# Mutating a minibinder against bacteriohemerythrin

The site on bacteriohemerythrin from Azovibrio restrictus poses a problem of mixed chemistry. Its helices present small and nonpolar side chains among glutamates, lysine and arginine, with aromatic residues on a nearby loop. A binder has to cover the greasy surface while accommodating charged groups that are costly to take out of water.

Target sequence: MEVITWKPEYDIGIQEIDEQHRRLVALINNLYNALVRKGSTEEIGQVIDEVIDYTKVHFAIEECLLRMFEYDDYDQHKRGHDLFVEKVLHIHRRFQSGDASVSMELFSLLRDWLIQHIQEKDTQYAPVLLKQGVKKSWLRKFW

Starting design, a 70-residue minibinder: SRLRRKMRRKFRGASPRIKREVERLLDLIEAKDDPEIERRGEVILDFVAEQEDDEEAAAVLRTVARMLAR

In silico complex, binder last:
């Protein structure tokens, strides 16, 4: 079941980021499906670990791109990522200590964050990065 | 080169996997023979050195190498 259905407007035009957003959607949908089929705590924990690990990988890649493009609000953007990861890890520690009920809370946090994250890219950094790629010849030098 | 020497010092304590990925990216940067790409590459490698997690560092290195190899 797809709790989040991919929409064409989620694509921001940076292929690597669009692929990572699609992967995040798939992982979050897998977490929801594991929760509704009442998978074992071990199965749910493995899916949670995968979602968290990939979220951190995605943030690292996104932050690298922002720094490479010299994005003006890099520090603010990174601070938002760091605070979100801290919140997720706090809930995850509660899950690991035996509170299985926080699994749906974690799913909801990840789902709501991802939707907001994609929507913010459409209005914040994606237009700036795409303009720089068109205007600055360094992208052509990479290719 | 100056960039390669700097990065070999910076990544001296890194895992063999990270060292290999750094060397590959340095090779790609050098092949472009472009001061702007070298400057951007240095920014990327400095960012990678700041990462505490090898999986995150490796993912960044592989992604940038893919972009440069295009």
């Amino acid at each position: 079941m797809e709790v989040i259905t991919w929409k064409p407007e989620y694509d921001i035009g940076i292929q690597e980021i669009d692929e990572q957003h699609r992967r995040l959607v798939a992982l979050i949908n897998n977490l929801y499906n594991a929760l509704v089929r009442k998978g074992s705590t071990e199965e749910i924990g493995q899916v949670i670990d995968e979602v968290i690990d990939y979220t951190k990988v995605h943030f690292a890649i996104e932050e690298c791109l922002l720094r490479m493009f010299e994005y003006d609000d890099y520090d603010q953007h990174k601070r938002g990522h760091d605070l979100f990861v801290e919140k997720v890890l706090h809930i995850h520690r509660r899950f690991q200590s035996g509170d299985a009920s926080v699994s749906m809370e974690l799913f909801s946090l990840l789902r709501d964050w991802l939707i907001q994250h994609i929507q913010e890219k459409d209005t914040q950094y994606a237009p700036v990065l795409l303009k720089q790629g068109v205007k600055k010849s360094w992208l052509r030098k990479f290719w | 080169s100056r960039l390669r020497r700097k990065m070999r010092r910076k990544f001296r304590g890194a895992s063999p996997r990270i060292k290999r990925e750094v060397e590959r990216l340095l090779d790609l940067i050098e092949a472009k023979d472009d001061p702007e790409i070298e400057r951007r590459g240095e920014v990327i490698l400095d960012f990678v050195a700041e990462q505490e997690d090898d999986e995150e560092a490796a993912a960044v290195l592989r992604t940038v190498a893919r972009m440069l190899a295009r």

The starting design met the target mainly through its helices 3 and 4. All structures and binding outcomes here were estimated by computation, and none was measured.

## 1. F47Y

After F47Y, the binder was predicted to hold the target more loosely than the starting design did. In helix 3, F47 lay against target A60, E63, C64 and R67. Tyrosine kept these contacts and added hydrogen bonds to E63 and the A60 backbone, while binder R70 gained one to the target W143 backbone. The new bonds may not have repaid the cost of removing water from the hydroxyl, and the mutation was dropped.

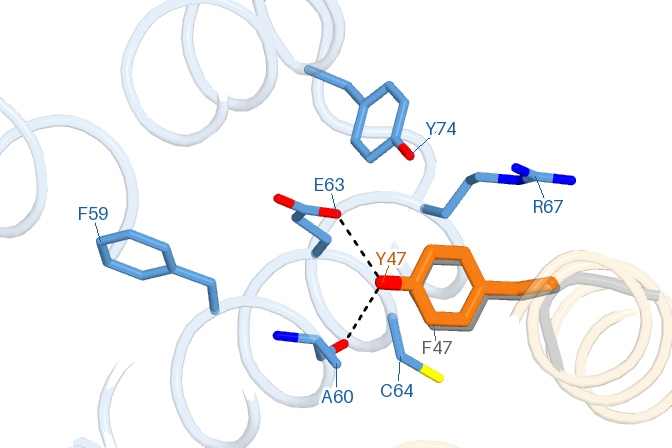
F47Y beside target A60, E63, C64 and R67, with the old side chain gray, the new one orange and target residues blue. Here and below, any dashes link polar atoms that lie close in one sampled model; a bond that most other predictions lack is treated as absent in the text.

## 2. I44V

Relative to the starting design, I44V seemed to favor complex formation in the model. Valine, one methylene smaller, kept this helix 3 position's contacts with target C64 and M68. Elsewhere, binder V64 reached target F142 and binder M67 reached target W143, so the smaller side chain may have let the surfaces settle together. This variant became the best design so far.

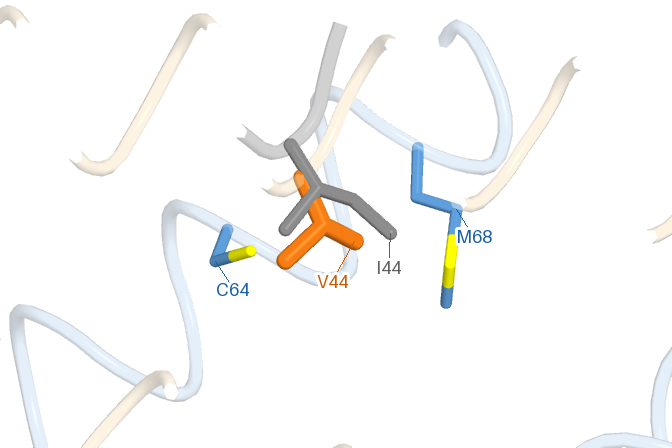
I44V with target C64 and M68.

## 3. E56W

For the E56W variant, predicted affinity fell far below that of the best design so far. In helix 4, E56 had rested against target K56 and A60. With tryptophan, the binder could not be placed reliably on the target, leaving no new contacts to interpret. The indole may have been too bulky here, and it was not kept.

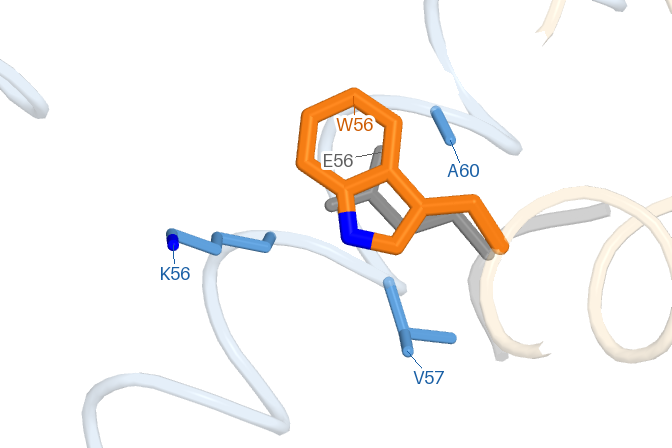
E56W with target K56, V57 and A60.

## 4. R70M

R70M was expected to leave the complex about as strong as that of the best design so far. The binder's last residue traded a salt bridge with target E16 for contact with target K141. Binder R40 picked up target F69, while binder contacts with target W138, F142 and W143 lapsed. Either the salt bridge contributed little or the changes offset each other. Arginine stayed.

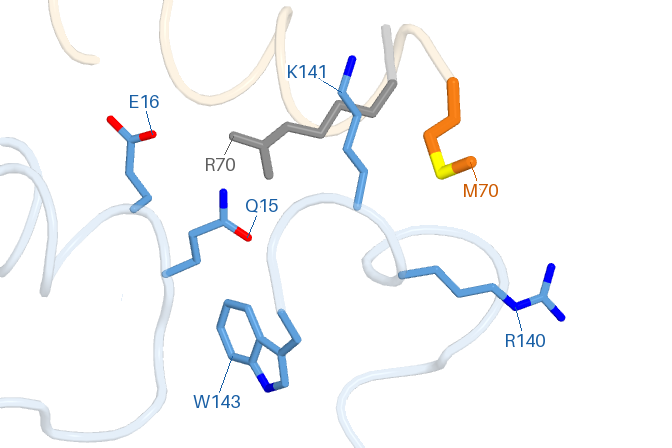
R70M with target E16, K141 and neighboring residues.

## 5. V64T

V64T, in helix 4, had a neutral influence on predicted binding compared with the best design so far. Valine had touched target F142, whereas threonine, similar in shape but polar, found no lasting partner. That nonpolar contact apparently mattered little, and valine was retained.

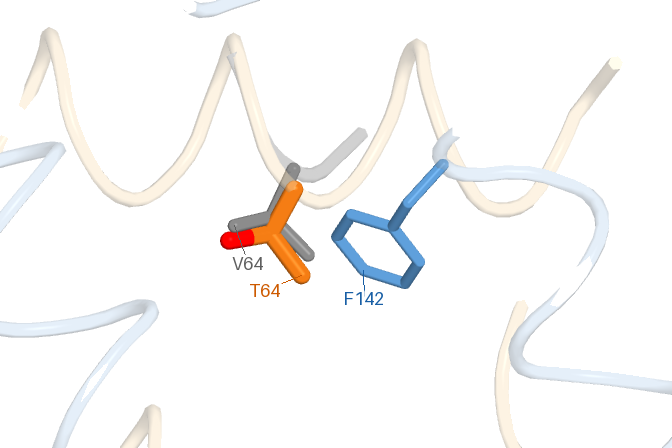
V64T with target F142.

## 6. F47Y with V44 in place

After F47Y, now combined with V44, the modelled binder held the target more loosely than the best design so far. Tyrosine again kept the ring's contacts and hydrogen-bonded to target E63 and the A60 backbone. Binder R40 gained target F69, but contacts with target W138 and F142 were lost. The same result on both backgrounds suggested that the hydroxyl suited this spot poorly, and phenylalanine stayed.

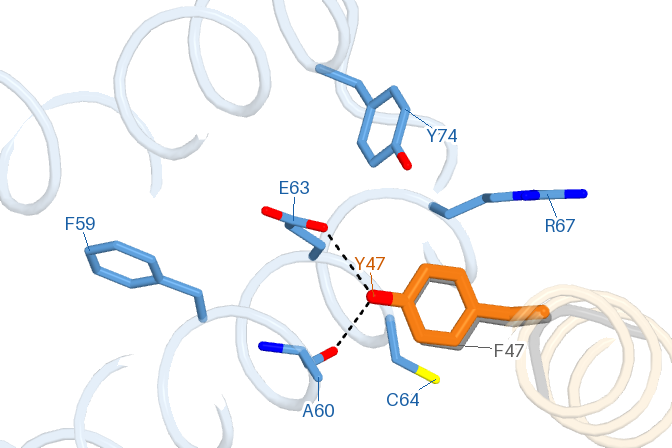
F47Y with target A60, E63, C64, R67 and their neighbors.

## 7. F47W and R70H

Relative to the best design so far, F47W with R70H strongly disfavored complex formation in the prediction. Tryptophan still met target A60, C64 and R67 but lost E63, and the salt bridge from binder E50 to target R67 disappeared. Histidine gave up the bridge to target E16 and only grazed target R140 and K141. Since R70M had been tolerated, the larger ring was the likelier cause, though neither mutation was tested alone. Both were dropped.

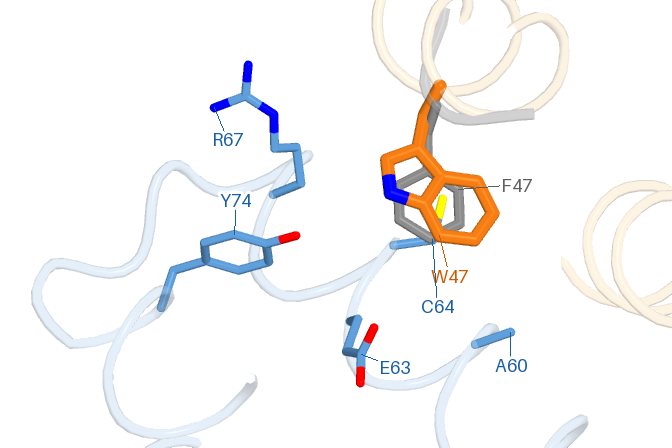
F47W with target A60, E63, C64, R67 and Y74.

## 8. E50Y and A59E

For the variant with E50Y and A59E, computed affinity fell steeply relative to the best design so far. In helix 3, tyrosine lost glutamate's salt bridge with target R67 and found no replacement. In helix 4, E59 still touched target V57, but put a charge against a nonpolar side chain. Either change could have been costly, and neither was kept.

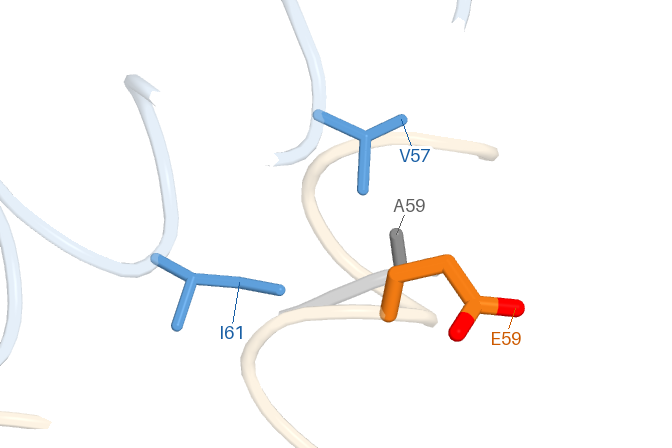
A59E with target V57 and I61.

## 9. R70L

R70L was expected to leave binding essentially unchanged from the best design so far. Leucine exchanged the salt bridge with target E16 for contact with target R140, and the binder shifted on the target. Binder R40 gained target F69, while contacts with target W138 and F142 went. As with methionine, the terminal charge seemed dispensable, but removing it offered no advantage and R70 stayed.

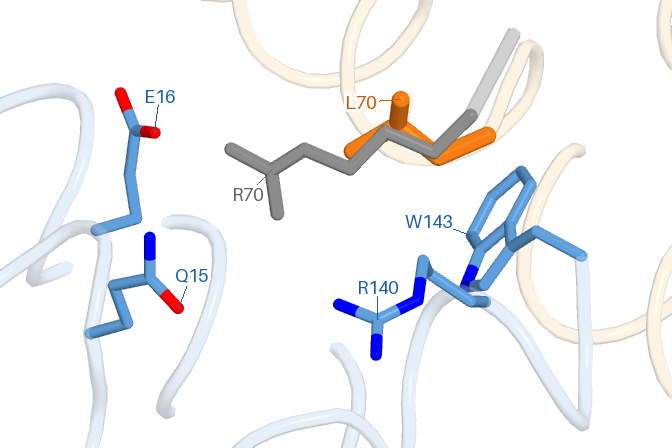
R70L with target E16, R140 and neighboring residues.

## 10. F47N

F47N, within the binding region, strongly disfavored predicted binding compared with the best design so far. Asparagine only brushed target C64 and R67 and no longer reached A60 or E63. Binder A59 also lost target V57, and binder V64 lost target F142. The short polar amide probably left bare the surface that the ring had covered, and it was discarded.

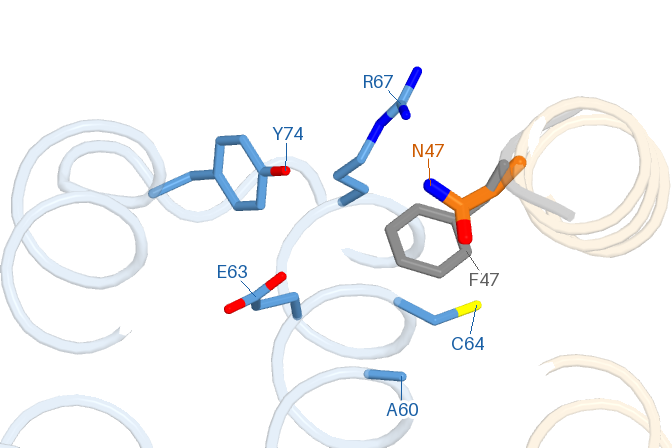
F47N with target A60, E63, C64, R67 and Y74.

## 11. K32M and E56I

After K32M and E56I, the binder was predicted to hold the target more tightly than the best design so far. Position 32, in helix 2, had no lasting target contact with either side chain. Where E56 had rested against target K56 and A60, isoleucine made only glancing contact with those residues and V57. Contacts with target W138, F142 and W143 also lapsed.

These contacts did not explain the gain. A moderately sized nonpolar residue may have suited the surface near target V57 and A60, but neither mutation was isolated. Both were carried forward with V44 in the new best design so far.

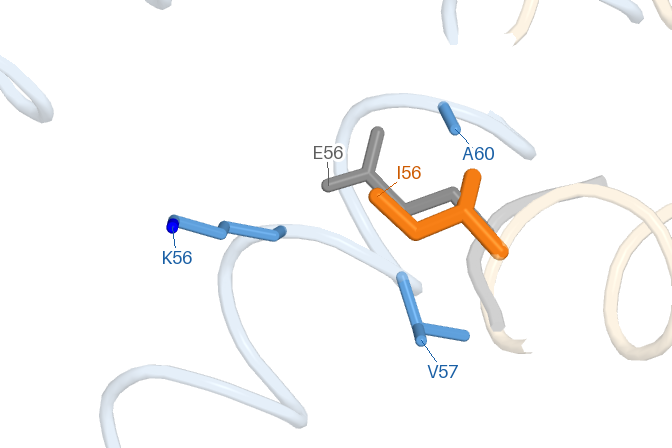
E56I with target K56, V57 and A60.

## 12. K19R and E55R

Relative to the best design so far, K19R with E55R seemed to leave modelled complex formation unaffected. Position 19, in helix 2, stayed out of contact. At position 55 in helix 4, arginine formed a salt bridge with target D53 where glutamate had no partner. Water competes well for charges at an interface's edge, which may explain the lack of benefit. Neither mutation was kept.

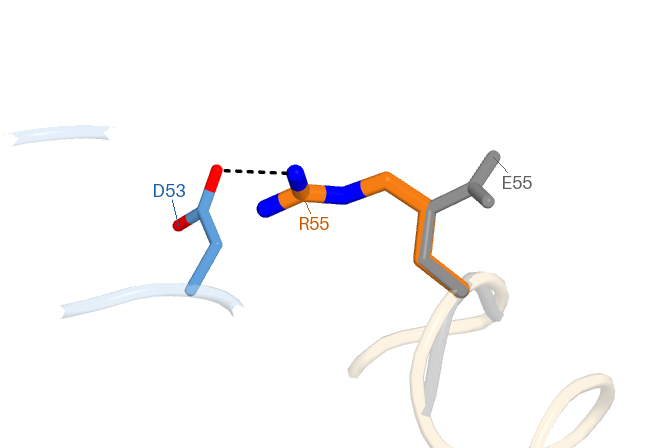
E55R with target D53.

## 13. F47Q

For the F47Q variant, predicted affinity dropped far below that of the best design so far. Glutamine kept contact with target C64 but lost A60, E63 and R67. Although longer than asparagine, it apparently could not replace a broad, flat, nonpolar ring either, and it was dropped.

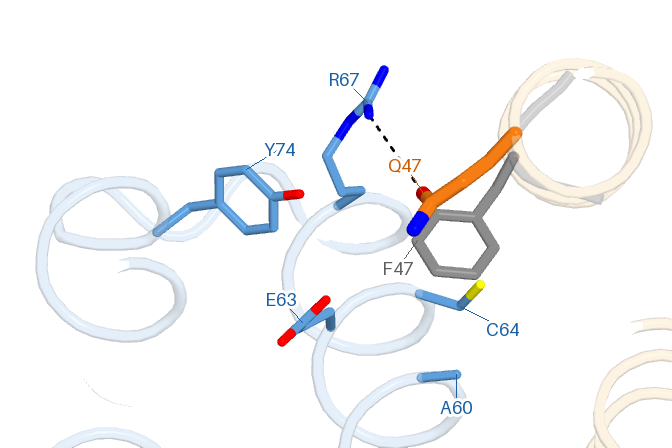
F47Q with target A60, E63, C64, R67 and Y74.

## 14. R39H and F47E

R39H with F47E was expected to weaken the complex greatly relative to the best design so far. In helix 3, histidine reduced the salt bridge with target E70 to a faint contact. E47 paired with target R67 but gave up the ring's packing, while binder E50 lost its own bridge to that arginine and binder A59 lost target V57. Losing the ring could account for the result, as with the amides, though R39H may have contributed. Both were discarded.

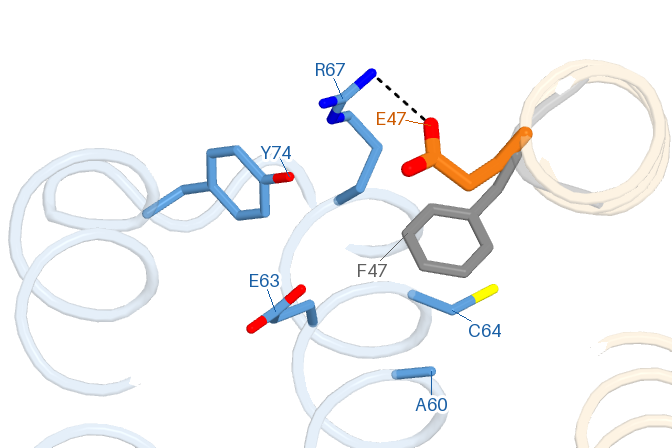
F47E with target A60, E63, C64, R67 and Y74.

## 15. E52K and A65R

E52K and A65R together had a neutral influence on predicted binding compared with the best design so far. Neither position, one in a loop and the other in helix 4, made lasting target contact before or after. Binder E36 picked up target W138 and binder L68 picked up target F142, with no evident benefit. The pair was not kept.

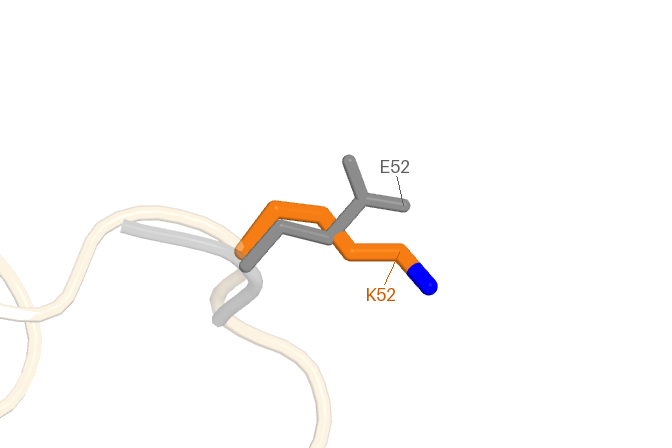
E52K, with no target residue close enough to be drawn.

## 16. E55R

After E55R alone, the modelled binder held the target about as tightly as the best design so far. Arginine again formed the salt bridge with target D53 that glutamate could not. This suggested that the bridge added little on its own, and E55 stayed.

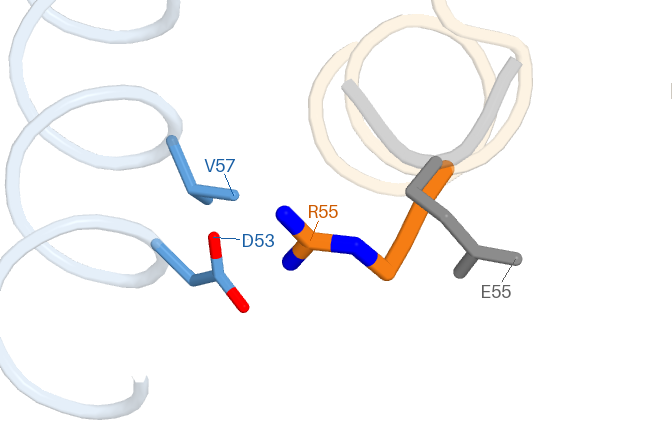
E55R with target D53 and V57.

## 17. E30D

Relative to the best design so far, E30D seemed to leave predicted complex formation unaffected. It shortened a helix 2 side chain while preserving its charge, and neither form engaged the target. Glutamate was retained.

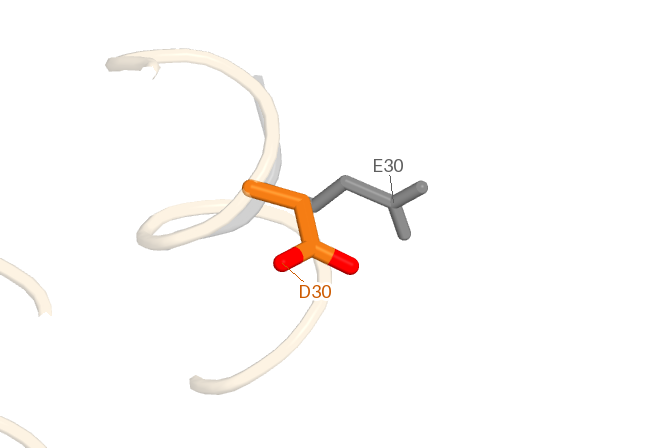
E30D, with no target residue near enough to be shown.

## 18. E21Q and E55R

For the variant with E21Q and E55R, computed affinity stayed level with the best design so far. Position 21, in helix 2, had no lasting target contact whether charged or neutral, and R55 again paired with target D53. The result matched E55R alone, and neither mutation was kept.

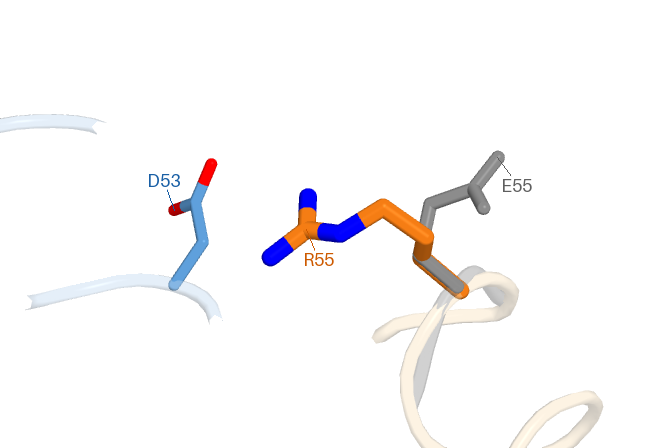
E55R beside target D53.

## 19. E55R and A65R

E55R with A65R was expected to leave the complex about as strong as that of the best design so far. R55 once more bridged to target D53, while position 65 had no lasting partner as alanine or arginine. Extra positive charge at these helix 4 positions appeared to add nothing, and both were dropped.

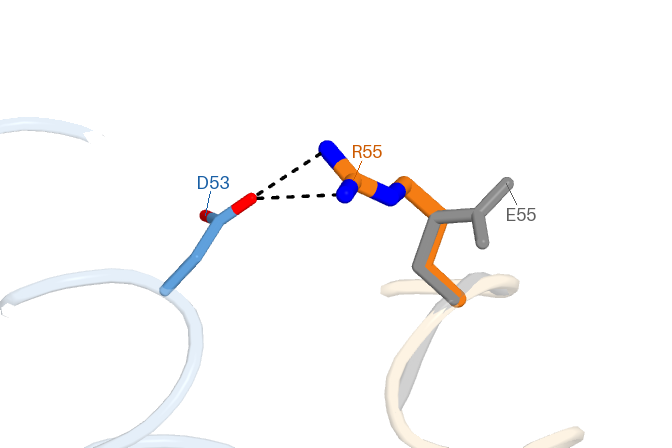
E55R next to target D53.

## The final design and what the target wants

The best design overall was variant 11, carrying K32M, I44V and E56I. It was predicted to bind better than the starting design, with a confidently modelled interface.

Final sequence: SRLRRKMRRKFRGASPRIKREVERLLDLIEAMDDPEIERRGEVVLDFVAEQEDDEIAAAVLRTVARMLAR

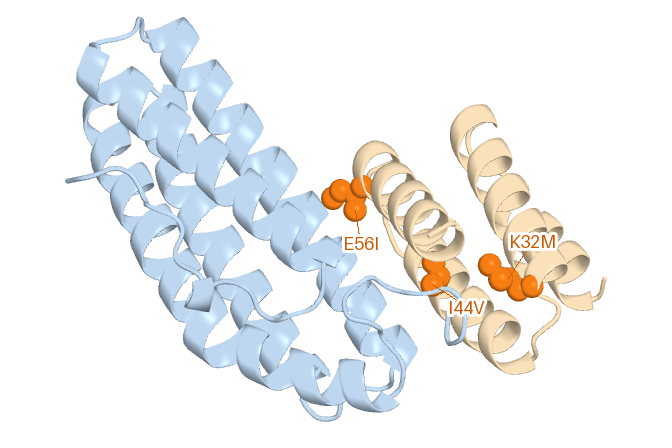
The whole final complex, with the target pale blue, the binder pale orange and side chains that differ from the start as orange spheres.

The predictions favored a nonpolar core around target A60, C64 and M68. Above all they favored phenylalanine at binder position 47, spanning target A60, E63, C64 and R67. Tyrosine did worse there despite its hydrogen bonds, the amides did far worse, and so did the paired variants containing tryptophan or glutamate. Valine was preferred to isoleucine at binder position 44. At binder position 56, tryptophan was strongly disfavored, while isoleucine was favored in the company of K32M.

Binder V43, V60 and T63 completed the core, and binder I37, V64 and L68 met target W143 in the final model. Around them, binder R39 paired with target E70, binder E50 with target R67, and binder R66 with target E16. None of these three was mutated alone, but the predictions favored leaving R39, E50 and the small A59 in place, since the variants that altered them fared much worse.

Binder R70 could lose its charge without predicted cost, and a new salt bridge from position 55 brought no gain. Overall, the predictions favored well-sized nonpolar side chains in the core over added hydrogen bonds or peripheral charges, and disfavored making position 47 polar or position 56 very bulky.